A phenylalanine stands out on this face of the target, a CHP02436-containing protein, its aromatic ring set among aliphatic side chains and charged loops. We follow a 90-residue minibinder against this site. Every structure and every verdict on binding here comes from computation, with nothing measured at the bench.

Target sequence: MKKRNEVLELSFEFALQIINYSELLEERRKYVIARQLLKAGTSIGANIREAQSCESKADFIHKLKISHKESEETDYWLLLCEKAASYPNPNVEMKAMLLSIQKLLTKIISTSRK

Starting binder: DEEDEDEDEGGDEMTNKDMKTVKRASKSLAETGDQEDYDKILKIGLRVQDDNDFEIAFFFLSQYLGSKKVDELYDELEELLEEKKAARAQ

The predicted pose of the binder on its target:
């Protein structure tokens, strides 16, 4: 059984990983991708944090859907980094964190339990 | 001049009023420790049947409460829900 506040904490930890990886990309002069990855990757947690201030269920779900969309964009950038020959590989732990975040967001957003 | 939204009592879904109650009770519980606020949150959690609503409620708990307190509340709610399901099967 997973603890209920994991998505806030995990997305913050993931953002720190993204910051670190984006700095590595900048050291390798991969500025354009580093900027895109940093923006999308840190937006995941930022939108989850904004959802804490929502006053309606609809607005809350909307913010988490935005976070989920940012997570899909982030996954795409990481996949490109993994496949591009001149890029340092994203570490496995960071990718596992992203997958966990995506699963948690989907659980909150979907009406799948019925 | 305020919207007067009647809750649909027949639904086991969390309303916007329920969500506001969870947020306000969580904040008050964090500030005062009042058992009445804890009980309000449990009552909503026991009534809602949708996993999404349950997840939304506990998300807001974490805004104001420490992770240990949220886990305690969640664990108690799970136990009560299991007891409710077992009692219904009998």
């Amino acid at each position: 059984m997973k603890k209920r506040n994991e998505v806030l904490e995990l997305s913050f930890e993931f953002a720190l990983q993204i910051i670190n990886y984006s700095e590595l990309l900048e050291e390798r002069r991969k500025y354009v991708i580093a900027r895109q990855l940093l923006k999308a990757g840190t937006s995941i947690g930022a939108n989850i944090r904004e959802a804490q201030s929502c006053e309606s269920k609809a607005d809350f779900i909307h913010k988490l859907k935005i976070s989920h969309k940012e997570s899909e964009e982030t996954d795409y950038w990481l996949l490109l980094c993994e496949k591009a020959a001149s890029y340092p590989n994203p570490n496995v732990e960071m990718k596992a964190m992203l997958l966990s975040i995506q699963k948690l967001l989907t659980k909150i957003i979907s009406t799948s339990r019925k | 001049d305020e919207e007067d939204e009647d809750e649909d009592e027949g639904g086991d879904e969390m309303t916007n009023k329920d969500m506001k109650t969870v947020k306000r009770a969580s904040k008050s519980l964090a500030e005062t420790g009042d058992q009445e606020d804890y009980d309000k949150i449990l009552k909503i959690g026991l009534r809602v049947q949708d996993d999404n609503d349950f997840e939304i409620a506990f998300f807001f708990l974490s805004q104001y409460l420490g992770s240990k307190k949220v886990d305690e509340l969640y664990d108690e709610l799970e136990e009560l829900l299991e007891e409710k399901k077992a009692a219904r099967a009998q």

The binder's fourth helix lies against target F60 and its hydrophobic neighbours, while its second helix meets the target from C54 to K57. Each round makes replacements in the parent, the best binder so far.

Round 1: what comes of N to D at position 16, with S to D at positions 62 and 67?

Prediction: binding is essentially unchanged, and the parent stays. In the second helix, D16 keeps the asparagine's contact with target S56 and its hydrogen bond to the K57 backbone. Binder D62 and D67 both reach target R4, a suitable partner for acids, but binder Y74 stops resting against it.

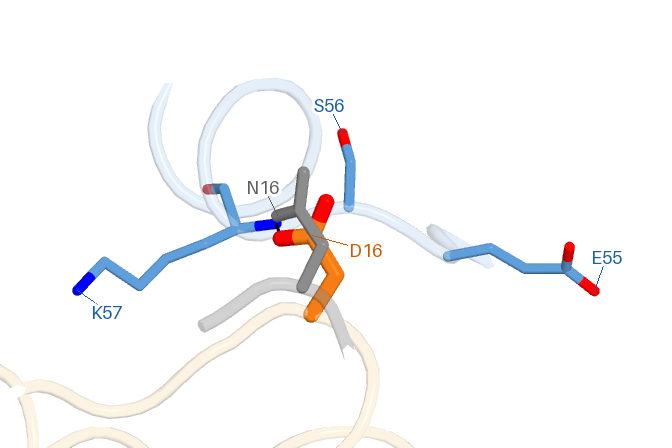
N to D at position 16 beside target E55, S56 and K57, with the old side chain gray, the new one orange and the target blue. Dashes in these pictures mark polar contacts in a single prediction; the discussion ignores those that don't recur across predictions.

Round 2: how about I to V at position 56, S to Y at 62 and D to N at 71?

Prediction: the variant scores below the parent. In the fourth helix, I56 nestles against target K57, F60 and I61, whereas binder S62 and D71 only graze the target. The smaller valine may fill that space less well, though the variant cannot be placed reliably.

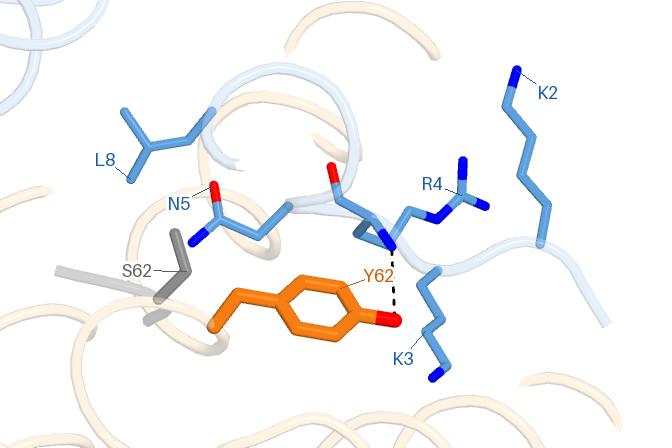
S to Y at position 62, near target R4, N5 and L8.

Round 3: what follows from N to Y at position 52 and E to V at 78?

Prediction: affinity is far lower. The parent's N52, in the fourth helix, hydrogen bonds to the target backbone at K107, I108, S110 and T111, and its fifth-helix E78 forms a salt bridge with target R4. No dependable structure emerges, but a bulky ring or the lost charge could be responsible.

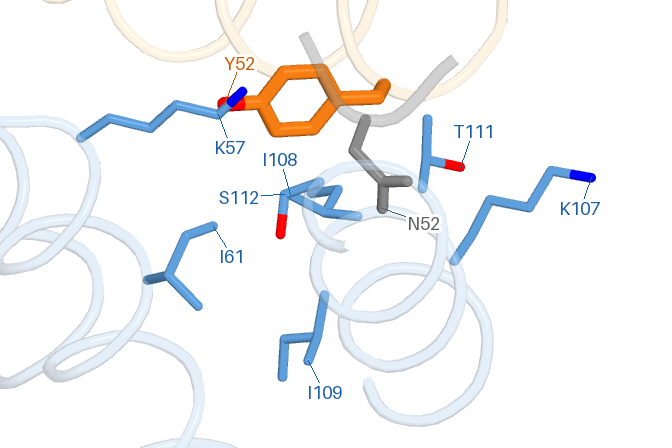
N to Y at position 52, near target K107, I108 and T111.

Round 4: what about N to A at position 52 with F to L at 59?

Prediction: binding is reduced, and the binder's placement is uncertain. The parent's F59 reaches from the fourth helix to target V7, L8, I48, A51, Q52 and F60. Leucine probably covers less of this largely hydrophobic patch, while alanine's side chain cannot hydrogen bond.

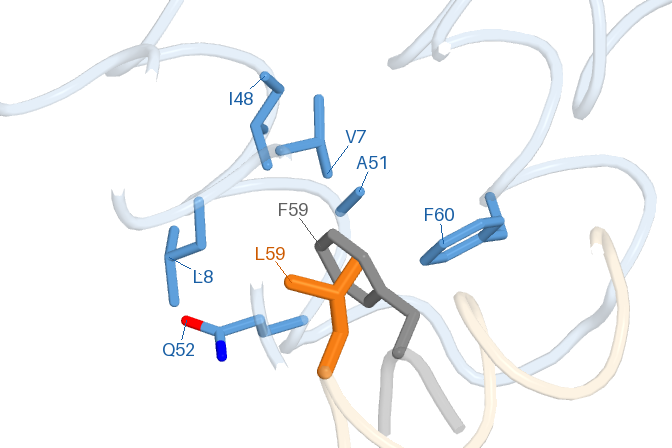
F to L at position 59, among target V7, L8, I48 and F60.

Round 5: how do Q to Y at position 49 and N to Q at 52 fare?

Prediction: the pair scores below the parent. Binder Q49 sits in a loop without lasting target contact. Glutamine at 52 keeps the amide but adds a carbon, which might misalign it with the target backbone; the modelled complex is too uncertain to tell.

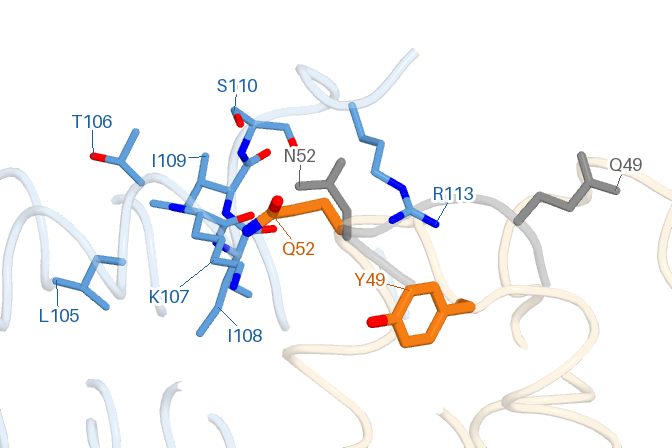
N to Q at position 52 and Q to Y at 49, overlaid on the parent's pose near target K107, I108 and S110.

Round 6: what happens with N to H at position 16, I to F at 56 and Y to I at 74?

Prediction: affinity is much lower, with no clear docking arrangement. Isoleucine lacks the hydroxyl of fifth-helix Y74, which hydrogen bonds to target R4. The new rings at 16 and 56 could also crowd target K57, so the cause stays open.

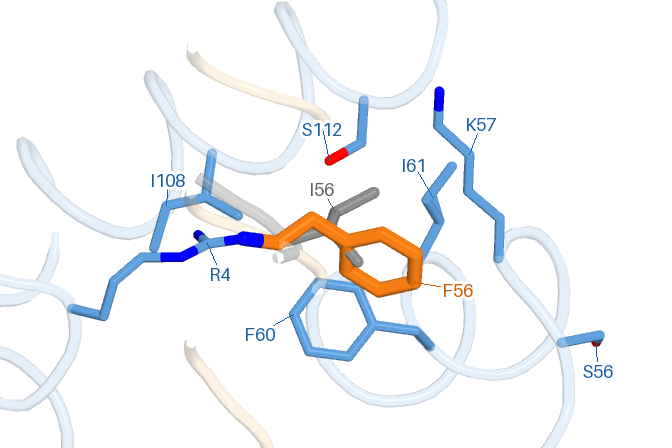
I to F at position 56, beside target K57, F60 and I61.

Round 7: where do M to Q at position 19 and E to D at 55 lead?

Prediction: binding is greatly reduced. The parent's second-helix M19 lies along target E55, S56 and K57, and the binder's own E55 pairs with target R4 and K107. Glutamine is more polar and aspartate has less reach, both plausible costs, although no trustworthy structure confirms them.

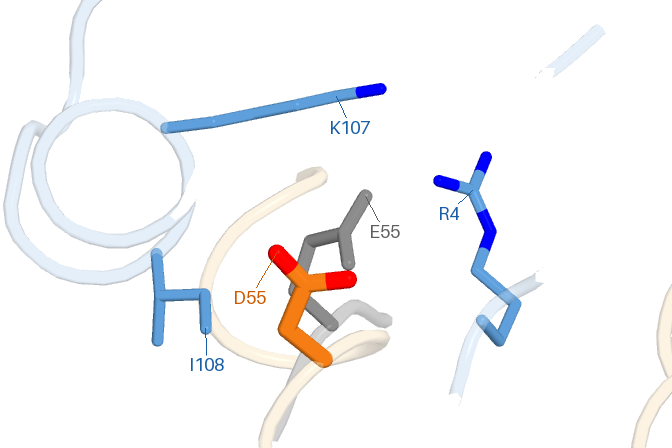
E to D at position 55, overlaid on the parent's pose with target R4, K107 and I108.

Round 8: what of N to S at position 52, Q to I at 63 and S to A at 67?

Prediction: this design scores far below the parent and has no settled placement. Serine shortens a side chain that bonds to the target backbone, and isoleucine removes a polar neighbour of target Q52. Binder S67 has no regular contact to lose, but the effects cannot be separated.

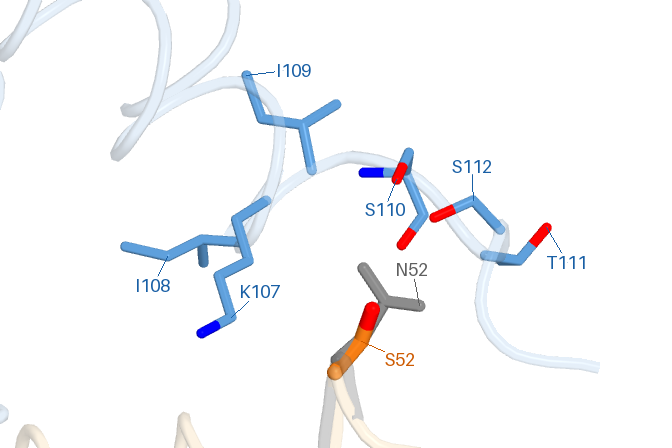
N to S at position 52, overlaid on the parent's pose along target K107 to S112.

Round 9: how does I to F at position 56 do alongside V to Y at 70?

Prediction: affinity is far lower. Both variants with F56 fare poorly and lack a reliable pose, suggesting that the ring fits badly beside target F60 and I61. Still, enlarging V70, which makes no lasting target contact, could disturb the binder's fifth helix.

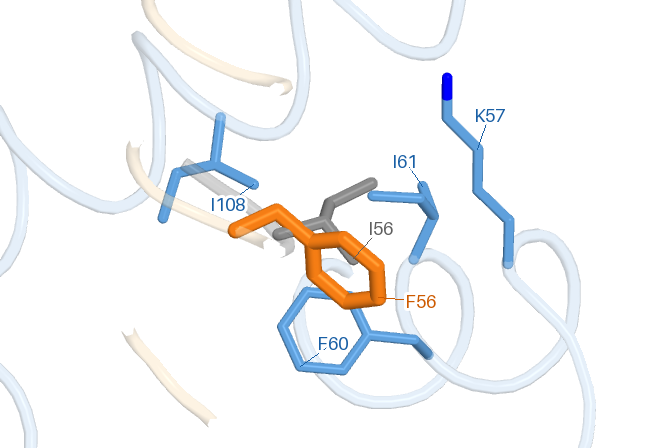
I to F at position 56, with target K57, F60, I61 and I108.

Round 10: what results from N to E at position 16 and Y to E at 74?

Prediction: binding is sharply reduced. Glutamate might seem to suit target R4, but it gives up the ring that lies against that arginine. At 16, its extra length may upset the bond to the target K57 backbone. The geometry is too uncertain to check either idea.

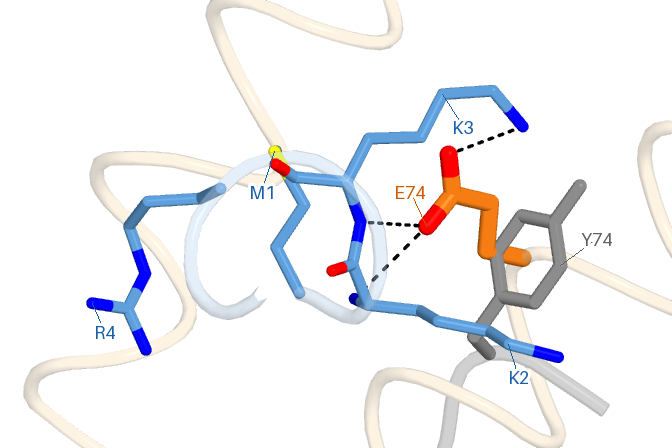
Y to E at position 74, near target M1 to R4.

Round 11: how about K to S at position 23, D to K at 51 and Q to N at 63?

Prediction: the trio scores far below the parent, without a credible pose. Serine probably cannot reach the target C54 backbone as second-helix K23 does, and asparagine may fall short of target Q52. Lysine at 51 also adds positive charge against a lysine-rich target.

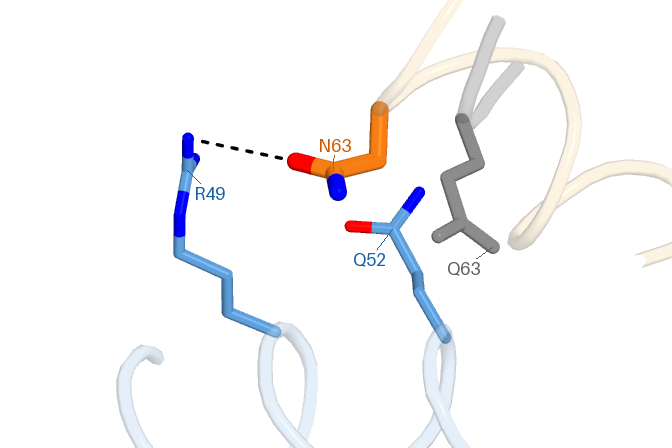
Q to N at position 63, beside target R49 and Q52.

Round 12: what comes of K to R at position 20 and D to E at 50?

Prediction: affinity is higher, and this becomes the parent. Binder R20 only brushes target E55, and loop residue E50 skims target K57, T111 and S112. The benefit may be indirect: binder D12 gains a salt bridge to target R113 and binder D51 hydrogen bonds to target S112, although binder F59 and Y74 lose some packing.

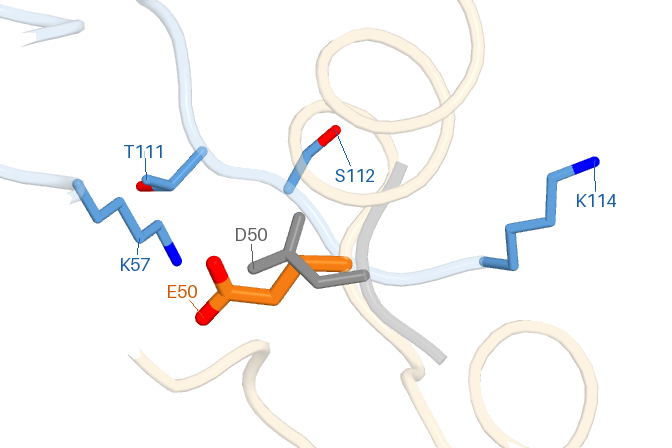
D to E at position 50, near target K57, T111 and S112.

Round 13: what about N to Y at position 16, E to S at 50 and I to K at 56?

Prediction: binding is greatly reduced. Lysine puts a charge where isoleucine meets target F60 and the already positive K57. That looks unfavourable, but the complex is poorly defined, and the bulkier 16 or shorter 50 could contribute.

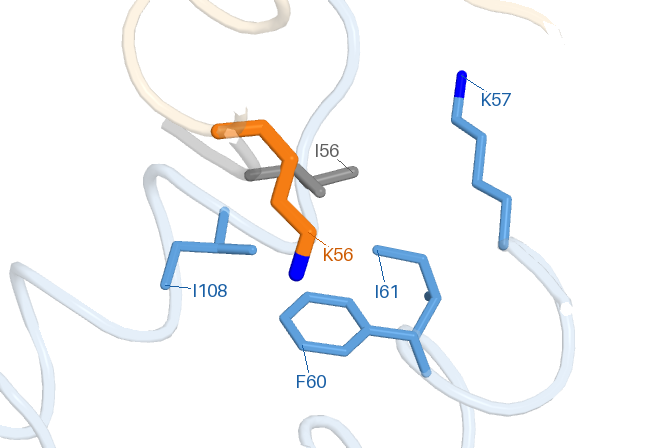
I to K at position 56, overlaid on the parent's pose with target K57, F60 and I61.

Round 14: how do M to F at position 19 and N to S at 52 fare?

Prediction: the pair scores far above the parent, and both are carried forward. Where methionine touches target E55 and S56, F19 also reaches C54, K57 and F60. Binder S52 loses the asparagine's bonds to the target backbone, so the ring's broader packing is the likelier source of the gain, though it is not tested alone.

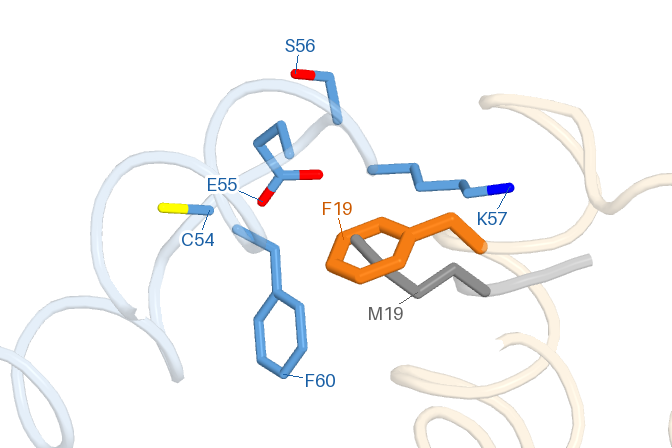
M to F at position 19, against target C54 to K57 and F60.

Round 15: what happens with K to R at position 23 and S to E at 52?

Prediction: affinity is much lower. The parent's K23 bonds to the target backbone at Q52, S53 and C54 and pairs with target E55. Of those bonds, arginine keeps only the one to C54, perhaps because its broad tip fits less neatly. Binder E52 makes little contact, and the whole binder shifts.

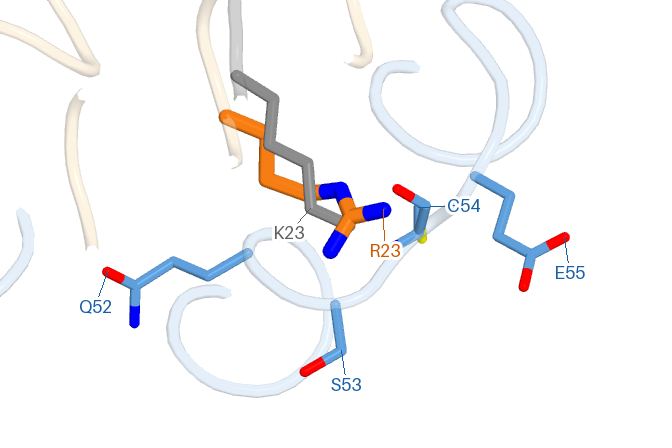
K to R at position 23, beside target Q52 to E55.

Round 16: where do N to H at position 16, D to I at 51 and S to Y at 62 lead?

Prediction: the variant scores far below the parent and cannot be positioned with confidence. Binder N16 sits against target S56 and binder S62 against target N5, so rings may be too large at either spot. Binder D51 has no stable target partner in this parent.

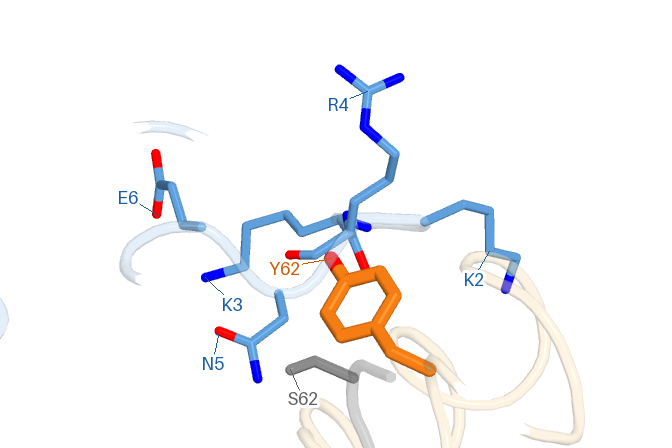
S to Y at position 62, overlaid on the parent's pose near target K2 to E6.

Round 17: what follows from D to E at position 51, S to N at 52 and L to A at 65?

Prediction: binding is improved, giving a new parent. The returning N52 hydrogen bonds to the backbone of target I108 and S110, which plausibly helps. Loop residue A65 touches target R4 as well as K3, and binder E51 grazes target K107, so credit cannot go to one replacement.

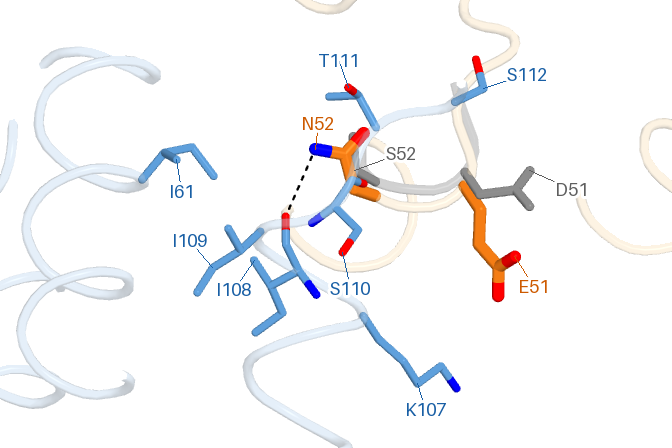
S to N at position 52 and D to E at 51, near target K107, I108 and S110.

Round 18: what of R to K at position 24 and F to I at 59?

Prediction: affinity is far lower, and the parent stays. In the second helix, K24 loses the arginine's salt bridge to target E55. Binder I59 still meets target V7, Q52 and F60 but no longer N5, L8 or I48, suggesting that it underfills the patch. Either loss could matter.

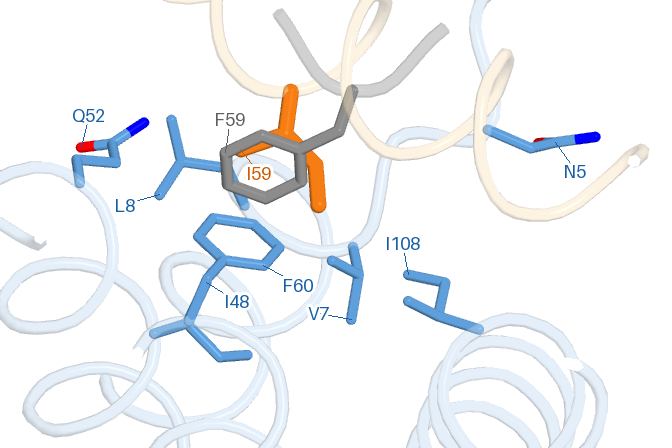
F to I at position 59, among target V7, L8, I48 and F60.

The best design comes from round 17, with predicted affinity far higher than the start's and a confidently modelled interface. It carries M to F at position 19, K to R at 20, D to E at 50 and 51, and L to A at 65.

Final binder: DEEDEDEDEGGDEMTNKDFRTVKRASKSLAETGDQEDYDKILKIGLRVQEENDFEIAFFFLSQYAGSKKVDELYDELEELLEEKKAARAQ

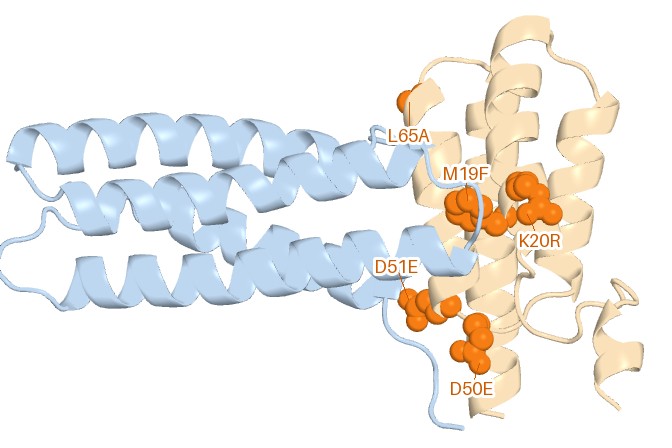
The final complex, with the target pale blue, the binder pale orange and side chains that differ from the start as orange spheres.

Since replacements come in groups, the lessons for single positions are inferences. The predictions favor a hydrophobic centre around target F60, with phenylalanines at binder positions 19 and 59 and isoleucine at 56. Around it they favor polar side chains that reach the target backbone: a compact N or D at 16, lysine at 23 and probably asparagine at 52, where serine is tolerated alongside F19. Complementary charges line the edge, with binder R24 meeting target E55, and binder D53 and E55 meeting target K57 and K107. They argue against smaller aliphatic residues at 59, a ring or positive charge at 56, and bulky side chains at 16, 52 and 62.